A leucine on one helix of 5-carboxymethyl-2-hydroxymuconate isomerase, from an unclassified Marinomonas, sits among the aromatic side chains of an antibody Fv. That enzyme is the target here. The structures are models, and whether an edit raises or lowers binding comes from calculation, with no experiment to confirm it.

Target sequence: MPHCIIEYASALKGQIEIETLMDKVTEGCLKSALFELKDIKTRAISYDYYQSAGQTDNADFIHIEVKLLAGRNMLQRKLLSKSILDSVLVLPLAKVSVTVEINDLDTECYAKQILN

Starting Fv: VH: EVQLVESGAEVKKPGASVKVSCKASGYGFLDHFIHWVRQAPGQRLEWMGWIDIAKGFTKYSQKFQDRVTITRDTSASTAYMELSSLRSEDTAIYYCARGVDNDDPDSLEPTQAALAYWGQGTLVTVSS VL: QSALTQPASVSGSPGQSITISCTGTSSDVEAYWGFSWFQQHPGKAPKLMLYDVSNRASGVSSRFSGSKSGNTASLTISGLQAEDEADYYCSSVDSDGELVFGGGTKLTVL

Predicted structure:
């Protein structure tokens, strides 16, 4: 745990490799000092249709949702979002809104099984 | 048994660089960070940074980030710490270290920073 | 680096209990995560005694215990023995995600 979910504008596929973006999000998670690499699950989906302020122009985005078990304090969660944002901003991006949100899951309602 | 074996003592002049090695054995090298920690004579321990072995990601202490580079060679099970632009105050014992084992993927604690395994230390002397 | 403050020295007699404190300089108790304690004898690498405040490392005597109140972690050694004479360092992860160490405490067993 955590789950890192990347939503991004499909127009960015010509600017960056998605594997590189996923690596930067994973790296940001590690730099928060909260997780081990083996526990981080990162994935991405592109959107073909999107607007910002009612406009298609200048609407490119990267939005990162991190879902994690509850129990970290406010400073830990702030460091997590900052570390992810800082790691992504190393990429040569232009005219892109980059956002990160941190969402606690109810630990008692989280179920997991690894099938080998 | 987990072992971290460091390279031998070094004597350097100011302005030079030093590269200390840390050979790991007794565990899956890709499964853990390697941390670097130094201790000047009579001084406290100072954390310098870590490397994630599997992906090669690093985090550096703000104090050392402009002069330290941490790398690894996965085929040799070896981590390296290079400190550049050496000064006399860099005279210290340099340790590599690894955290406790943690098989709980849902742990809330940063157990990779609970440094259970240490190299023997490498004395680096910077003399003018 | 964020500071962890320890007393410079502490002493006790064989069989007594002593406590070593480790206090973060930030008044925000959330700024420090995962306190650990290390024992260091002269000329030796540090040895992990406790991590995550109170978990004993493998092979560490139950005479060593840990606790935390606010931004102060405490190491308690009961039944002091001559071999307990060493330097003791606390560590924690700070709000920048960096590992920080205290200044160390020299324990003398009289």
């Amino acid at each position: 745990m955590p789950h890192c979910i990347i939503e991004y504008a499909s127009a960015l596929k010509g600017q960056i490799e998605i594997e590189t973006l996923m690596d930067k999000v994973t790296e940001g998670c590690l730099k928060s000092a909260l997780f081990e690499l083996k526990d981080i699950k990162t994935r991405a989906i592109s959107y073909d249709y999107y607007q910002s302020a009612g406009q298609t122009d200048n609407a490119d985005f990267i939005h990162i949702e991190v879902k994690l078990l509850a129990g970290r304090n406010m400073l830990q969660r702030k460091l997590l979002s900052k570390s992810i944002l800082d790691s992504v901003l190393v990429l040569p991006l232009a005219k892109v809104s980059v956002t990160v949100e941190i969402n606690d899951l109810d630990t008692e309602c989280y179920a997991k099984q690894i099938l080998n | 048994e987990v072992q971290l074996v460091e390279s031998g003592a070094e004597v350097k002049k100011p302005g030079a660089s030093v590269k200390v090695s840390c050979k790991a054995s007794g565990y899956g090298f890709l499964d853990h960070f390697i941390h670097w920690v130094r201790q000047a004579p009579g001084q406290r321990l100072e954390w310098m940074g870590w490397i994630d072995i599997a992906k090669g990601f690093t985090k550096y202490s703000q104090k050392f980030q402009d002069r330290v580079t941490i790398t690894r060679d996965t085929s040799a099970s070896t981590a390296y710490m290079e400190l550049s632009s050496l000064r006399s105050e860099d005279t210290a014992i340099y340790y590599c270290a690894r955290g406790v084992d943690n098989d709980d993927p849902d742990s809330l604690e940063p157990t990779q920073a609970a440094l259970a395994y240490w190299g023997q230390g490498t004395l680096v002397t910077v003399s003018s | 680096q964020s500071a962890l403050t320890q007393p410079a020295s502490v002493s006790g007699s064989p069989g007594q209990s002593i406590t070593i404190s480790c206090t973060g300089t930030s008044s925000d108790v959330e700024a420090y995560w995962g306190f650990s304690w290390f024992q260091q004898h002269p000329g030796k690498a540090p040895k992990l005694m406790l991590y995550d405040v109170s978990n004993r490392a493998s092979g560490v005597s139950s005479r060593f215990s840990g606790s935390k109140s606010g931004n102060t972690a405490s190491l308690t050694i009961s039944g002091l023995q001559a071999e307990d004479e060493a330097d003791y360092y606390c560590s924690s992860v700070d709000s920048d995600g960096e590992l920080v160490f205290g200044g160390g405490t020299k324990l003398t067993v009289l």

Residues are numbered sequentially along each chain, not by an antibody scheme. The leucine is target L30, and heavy-chain F33, W50, D52 and F57 lie against it. CDR-H3 reaches across the target's loops, while the light chain meets target residues from N73 to L79. Each design is made from, and compared with, the best one so far, called the reference.

Problem: Light-chain S95, in CDR-L3, rests against target L75. What does S95G do?

Solution: Predicted binding is greatly reduced. Glycine only grazes target L79, and two heavy-chain contacts disappear: the S107 backbone hydrogen bond to target R72 and the packing of L108 on target G71. The cost may reflect this wider disturbance more than the missing serine.

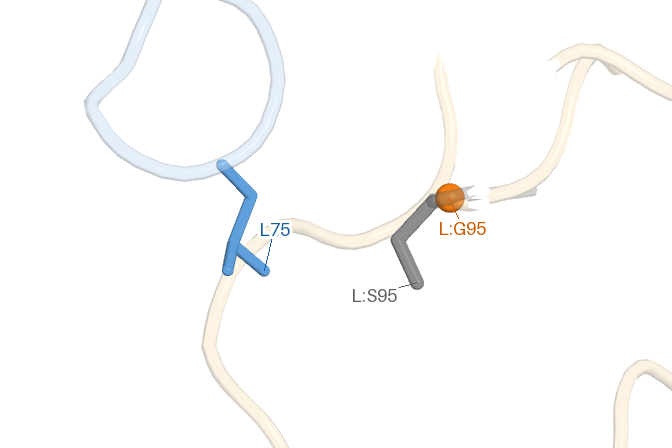
Light-chain S95G beside target L75, with the old side chain gray, the new one orange and the target blue. Dashes in these pictures mark polar contacts in a single prediction; the text goes by what most predictions agree on, which may be fewer bonds.

Problem: Heavy-chain D52, in CDR-H2, lies against target L30. How does D52V fare?

Solution: The calculation strongly disfavors it. The variant has no reliable modelled pose, so its contacts cannot be read and the cause remains uncertain.

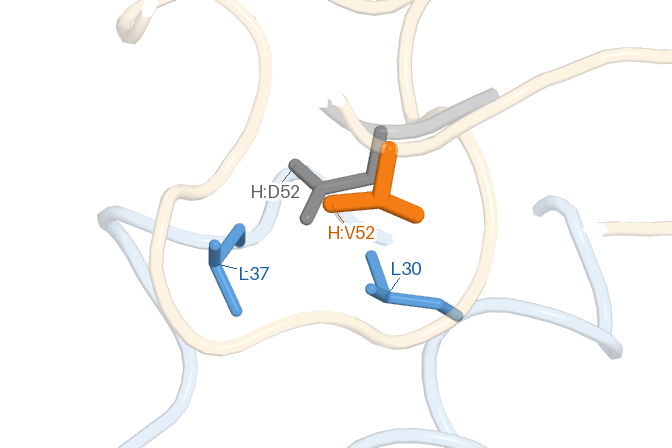
Heavy-chain D52V, laid onto the earlier design's pose, with target L30 and L37.

Problem: Heavy-chain P110, in CDR-H3, only brushes target A33. What follows from P110S?

Solution: Predicted binding is essentially unchanged. Serine hydrogen-bonds to the backbone of target A33 and packs against L34, but those gains may be offset by losing proline's rigidity. The edit is not kept.

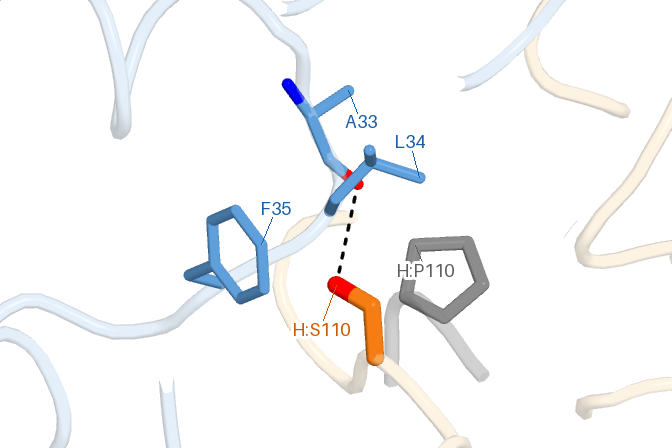
Heavy-chain P110S with target A33, L34 and F35.

Problem: Heavy-chain L108, in CDR-H3, packs against target G71 and R72. What happens with L108F?

Solution: The design is predicted to bind more weakly. The ring meets target L69, R72 and T107, but heavy-chain S107 loses its backbone hydrogen bond to R72, and light-chain S95 no longer packs on target L75. The larger side chain probably fits only by shifting its neighbors.

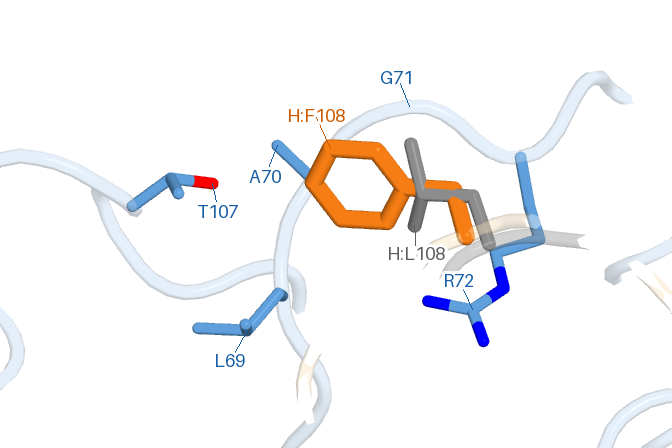
Heavy-chain L108F with target L69, A70, G71, R72 and T107.

Problem: In CDR-H3, heavy-chain P105 makes a backbone-to-backbone hydrogen bond with target M1, heavy-chain E109 has no lasting contact, and heavy-chain Q112 skims target A33, F35 and E36. What does P105E/E109A/Q112V do?

Solution: It is favored by the calculation and becomes the reference. Heavy-chain E105 forms salt bridges with target K41 and K112 and packs against K112 and D39, although D39 shares its negative charge. Heavy-chain V112 rests on target A33, and heavy-chain A109 still has no steady partner. Pairing an acid with the lysines plausibly helps, but the gain cannot be assigned to any single edit.

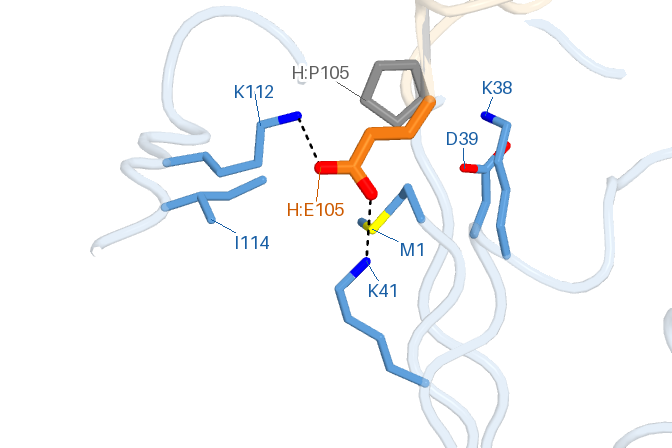
Heavy-chain P105E with target M1, K38, D39, K41, K112 and I114.

Problem: In this reference, heavy-chain L108 still lies against target G71 and R72. How does L108G compare?

Solution: Predicted binding is reduced. Glycine keeps only a faint touch on target R72. Taken with the phenylalanine result, this suggests that a medium-sized hydrophobic side chain best fills the space beside this target loop.

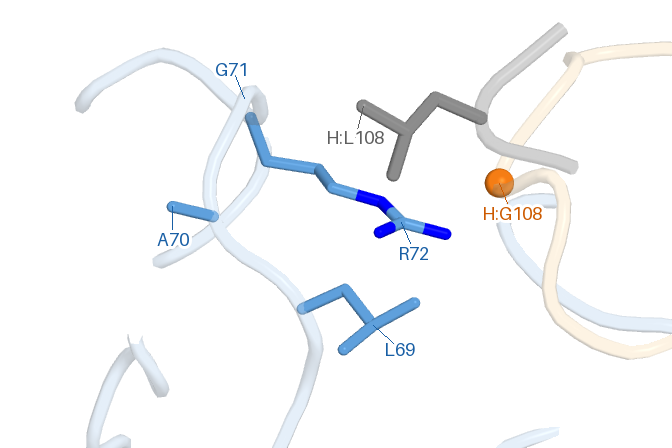
Heavy-chain L108G with target L69, A70, G71 and R72.

Problem: Heavy-chain D52 contacts target L30, heavy-chain L108 contacts target G71 and R72, and light-chain S95 contacts target L75. What comes of heavy-chain D52V/L108G with light-chain S95G?

Solution: The calculation finds little difference, and the reference stays. The valine packs against target L30 and L37, while the heavy-chain and light-chain glycines just brush target R72 and L79, respectively. Since L108G alone is disfavored on this reference, the other edits appear to compensate, perhaps through the valine's packing.

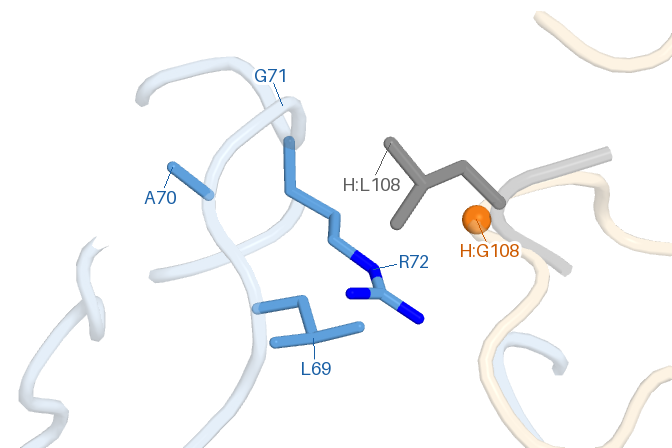
Heavy-chain L108G, one of the combined edits, with target L69, A70, G71 and R72.

Problem: Heavy-chain D52 sits against target L30 in the reference carrying P105E/E109A/Q112V. What does D52V alone do here?

Solution: This design is predicted to bind more tightly and becomes the reference. Valine lies against both target L30 and L37, and heavy-chain E105 gains a backbone-to-backbone hydrogen bond with target M1. Light-chain W33 and S95 lose their packing on target L34 and L75, respectively.

A nonpolar side chain plausibly suits two leucines better than a charged one. Yet the same edit is strongly disfavored in the starting Fv, so its benefit seems to depend on the edited CDR-H3, for reasons the contacts do not reveal.

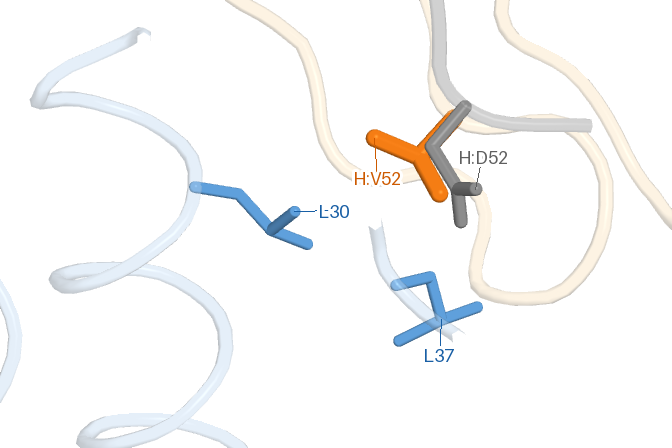
Heavy-chain D52V with target L30 and L37.

Problem: Heavy-chain H32 in CDR-H1 and light-chain D94 in CDR-L3 have no steady target partner, while heavy-chain L108 meets target G71 and R72. How does heavy-chain H32Y/L108G with light-chain D94N fare?

Solution: It is disfavored by the calculation. Neither the tyrosine nor the new asparagine engages the target, and glycine scarcely reaches target R72. Heavy-chain N102 gains packing and a hydrogen bond with target E36, but heavy-chain E105 loses its bond to target M1. Removing the leucine is a likely contributor, though this design does not isolate it.

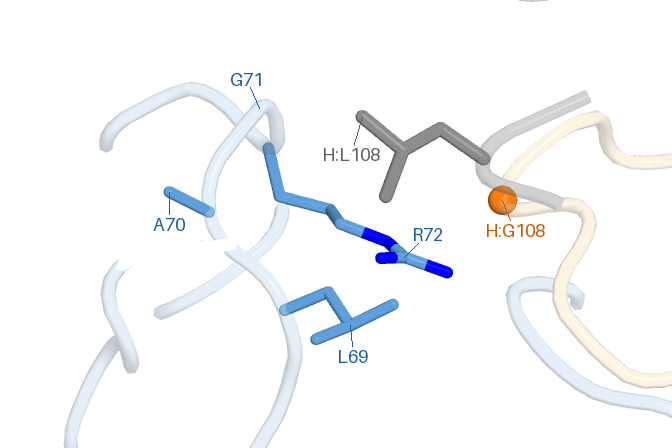
Heavy-chain L108G in the H32Y and D94N combination, with target L69, A70, G71 and R72.

Problem: Heavy-chain K55, in CDR-H2, forms a salt bridge with target D23 and leans on L37. What is the effect of K55P?

Solution: Weaker binding is predicted. Proline keeps the contact with target L37 but cannot pair with D23, and the bond between heavy-chain E105 and target M1 also goes. The missing positive charge is the simplest explanation, although proline may strain the loop too.

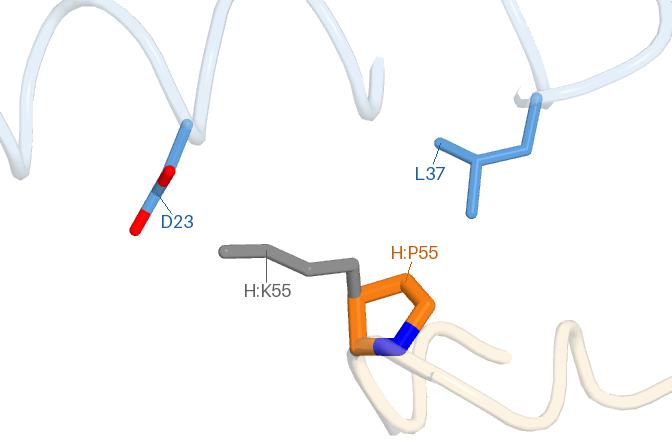
Heavy-chain K55P with target D23 and L37.

Problem: Heavy-chain H32 and the CDR-H3 residue L115 make no lasting target contact, whereas heavy-chain L108 touches target G71 and R72. What does H32Y/L108G/L115F do?

Solution: Predicted binding is reduced. None of the new residues holds a target contact. Heavy-chain N102 trades its backbone hydrogen bond to target K38 for packing, and heavy-chain E105 loses both its bond to target M1 and its closeness to the like-charged D39. CDR-H3 appears to settle differently, with no single edit clearly responsible.

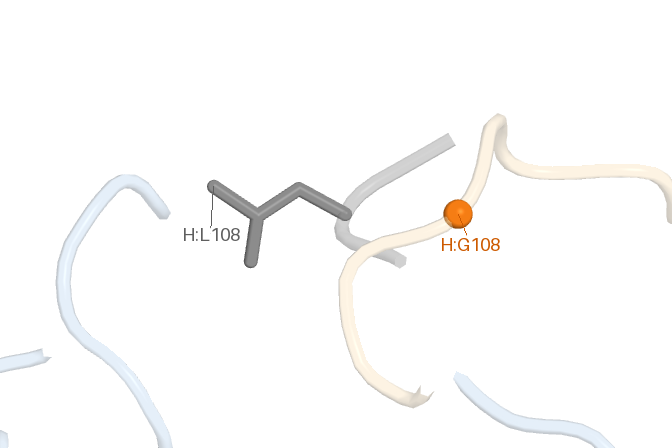
Heavy-chain L108G, with the old binder laid onto the new pose and no target residue near enough to draw.

Problem: Heavy-chain H32 has no steady partner, heavy-chain L108 packs on target G71 and R72, and light-chain S95 now only skims target L75 and L79. What follows from heavy-chain H32Y/L108G with light-chain S95G?

Solution: The calculation disfavors the combination. Tyrosine finds no partner, the heavy-chain glycine grazes target L34 and R72, and the light-chain glycine grazes target L79. Heavy-chain N102 gains packing and a hydrogen bond with target E36, and light-chain W33 regains target L34. These additions apparently fall short, possibly because the leucine's packing is missing.

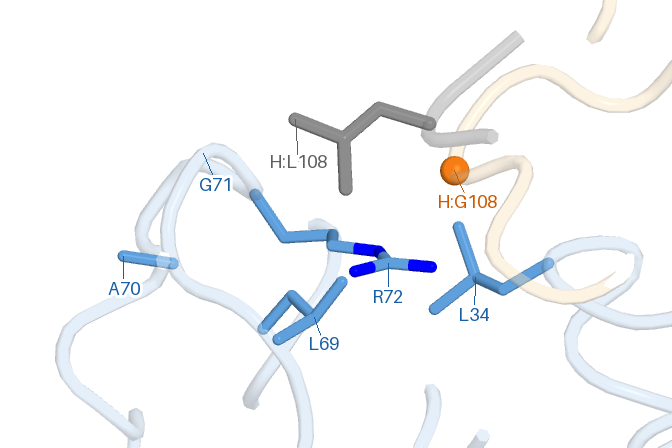
Heavy-chain L108G in the H32Y and S95G combination, with target L34, L69, A70, G71 and R72.

Problem: With light-chain S95 just brushing target L75 and L79, what does S95G alone do?

Solution: Predicted binding is about the same, so the reference stays. Glycine lightly touches target L79, and light-chain W33 packs on target L34 again. The contrast with the large loss in the starting Fv may arise because the serine now has little contact to give up.

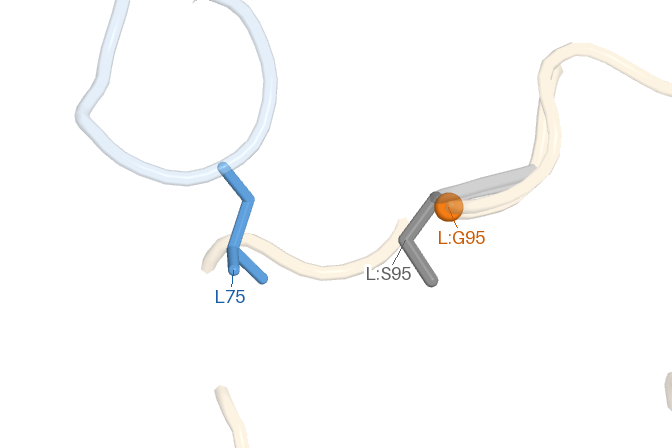
Light-chain S95G with target L75.

Problem: Heavy-chain V100, in CDR-H3, has no steady contact with the target. How does V100I compare?

Solution: The calculation shows no real preference, and the edit is not kept. Isoleucine makes no lasting contact either, so its extra carbon probably adds nothing to the interface.

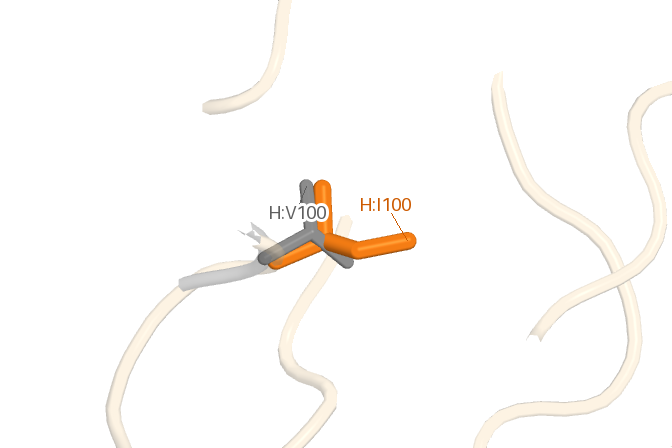
Heavy-chain V100I, with no target residue close enough to draw.

Problem: Heavy-chain F33, in CDR-H1, packs against target L30. What happens with F33P?

Solution: Predicted binding is essentially unchanged, and the reference keeps its phenylalanine. Proline has no steady target contact. Heavy-chain W50, V52 and F57 may cover target L30 well enough without this ring.

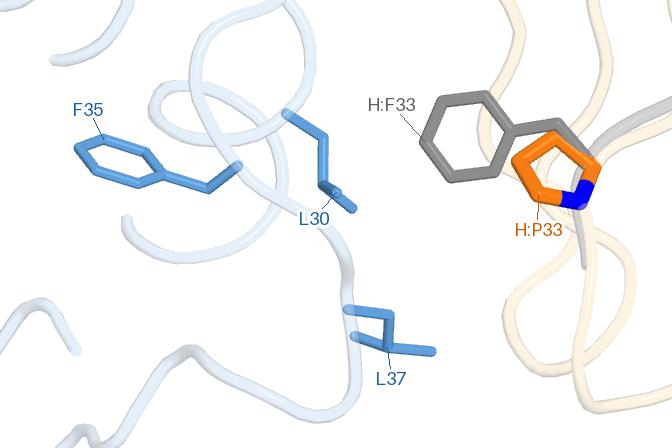
Heavy-chain F33P with target L30, F35 and L37.

Problem: Light-chain S95 lies at the fringe of target L75 and L79. What does S95V do?

Solution: It leaves predicted binding about where it was and is not kept. Valine also only skims the two leucines, so its nonpolar surface probably finds little to bury.

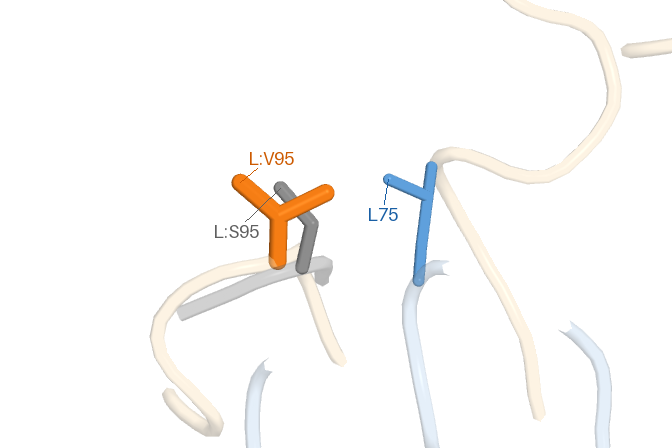
Light-chain S95V with target L75.

The best design overall carries heavy-chain D52V/P105E/E109A/Q112V and the original light chain. It is predicted to bind more tightly than the starting Fv, and its interface is modelled with confidence.

Final Fv: VH: EVQLVESGAEVKKPGASVKVSCKASGYGFLDHFIHWVRQAPGQRLEWMGWIVIAKGFTKYSQKFQDRVTITRDTSASTAYMELSSLRSEDTAIYYCARGVDNDDEDSLAPTVAALAYWGQGTLVTVSS VL: QSALTQPASVSGSPGQSITISCTGTSSDVEAYWGFSWFQQHPGKAPKLMLYDVSNRASGVSSRFSGSKSGNTASLTISGLQAEDEADYYCSSVDSDGELVFGGGTKLTVL

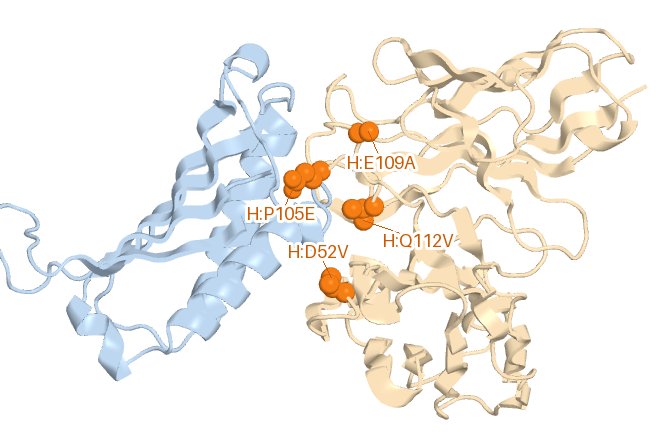
The whole final complex, with the target pale blue, the binder pale orange and the side chains that differ from the start as orange spheres.

Against this target, the predictions favor nonpolar cover for target L30 and L37, with valine at heavy-chain 52 once CDR-H3 carries P105E/E109A/Q112V. Those edits are favored as a set, placing an acid at heavy-chain 105 beside target K41 and K112 and a valine at heavy-chain 112 on target A33. The predictions also favor lysine at heavy-chain 55, opposite target D23, and leucine at heavy-chain 108, against target G71 and R72.

Other modelled contacts persist but are never edited. Heavy-chain W50 and F57 pack on the helix bearing target L30, and heavy-chain K59, N102 and T111 hydrogen-bond to target K31, K38 and E36, respectively. Heavy-chain D106 pairs with target K112, light-chain E30 meets target N73, and light-chain W33 rests on target Q76 and L79.

The calculation argues against glycine or phenylalanine at heavy-chain 108 and proline at heavy-chain 55. It tolerates the edits tried at heavy-chain 33, 100 and 110, but heavy-chain D52V and light-chain S95G are both strongly disfavored in the starting Fv, so each needs judging in the design that will carry it.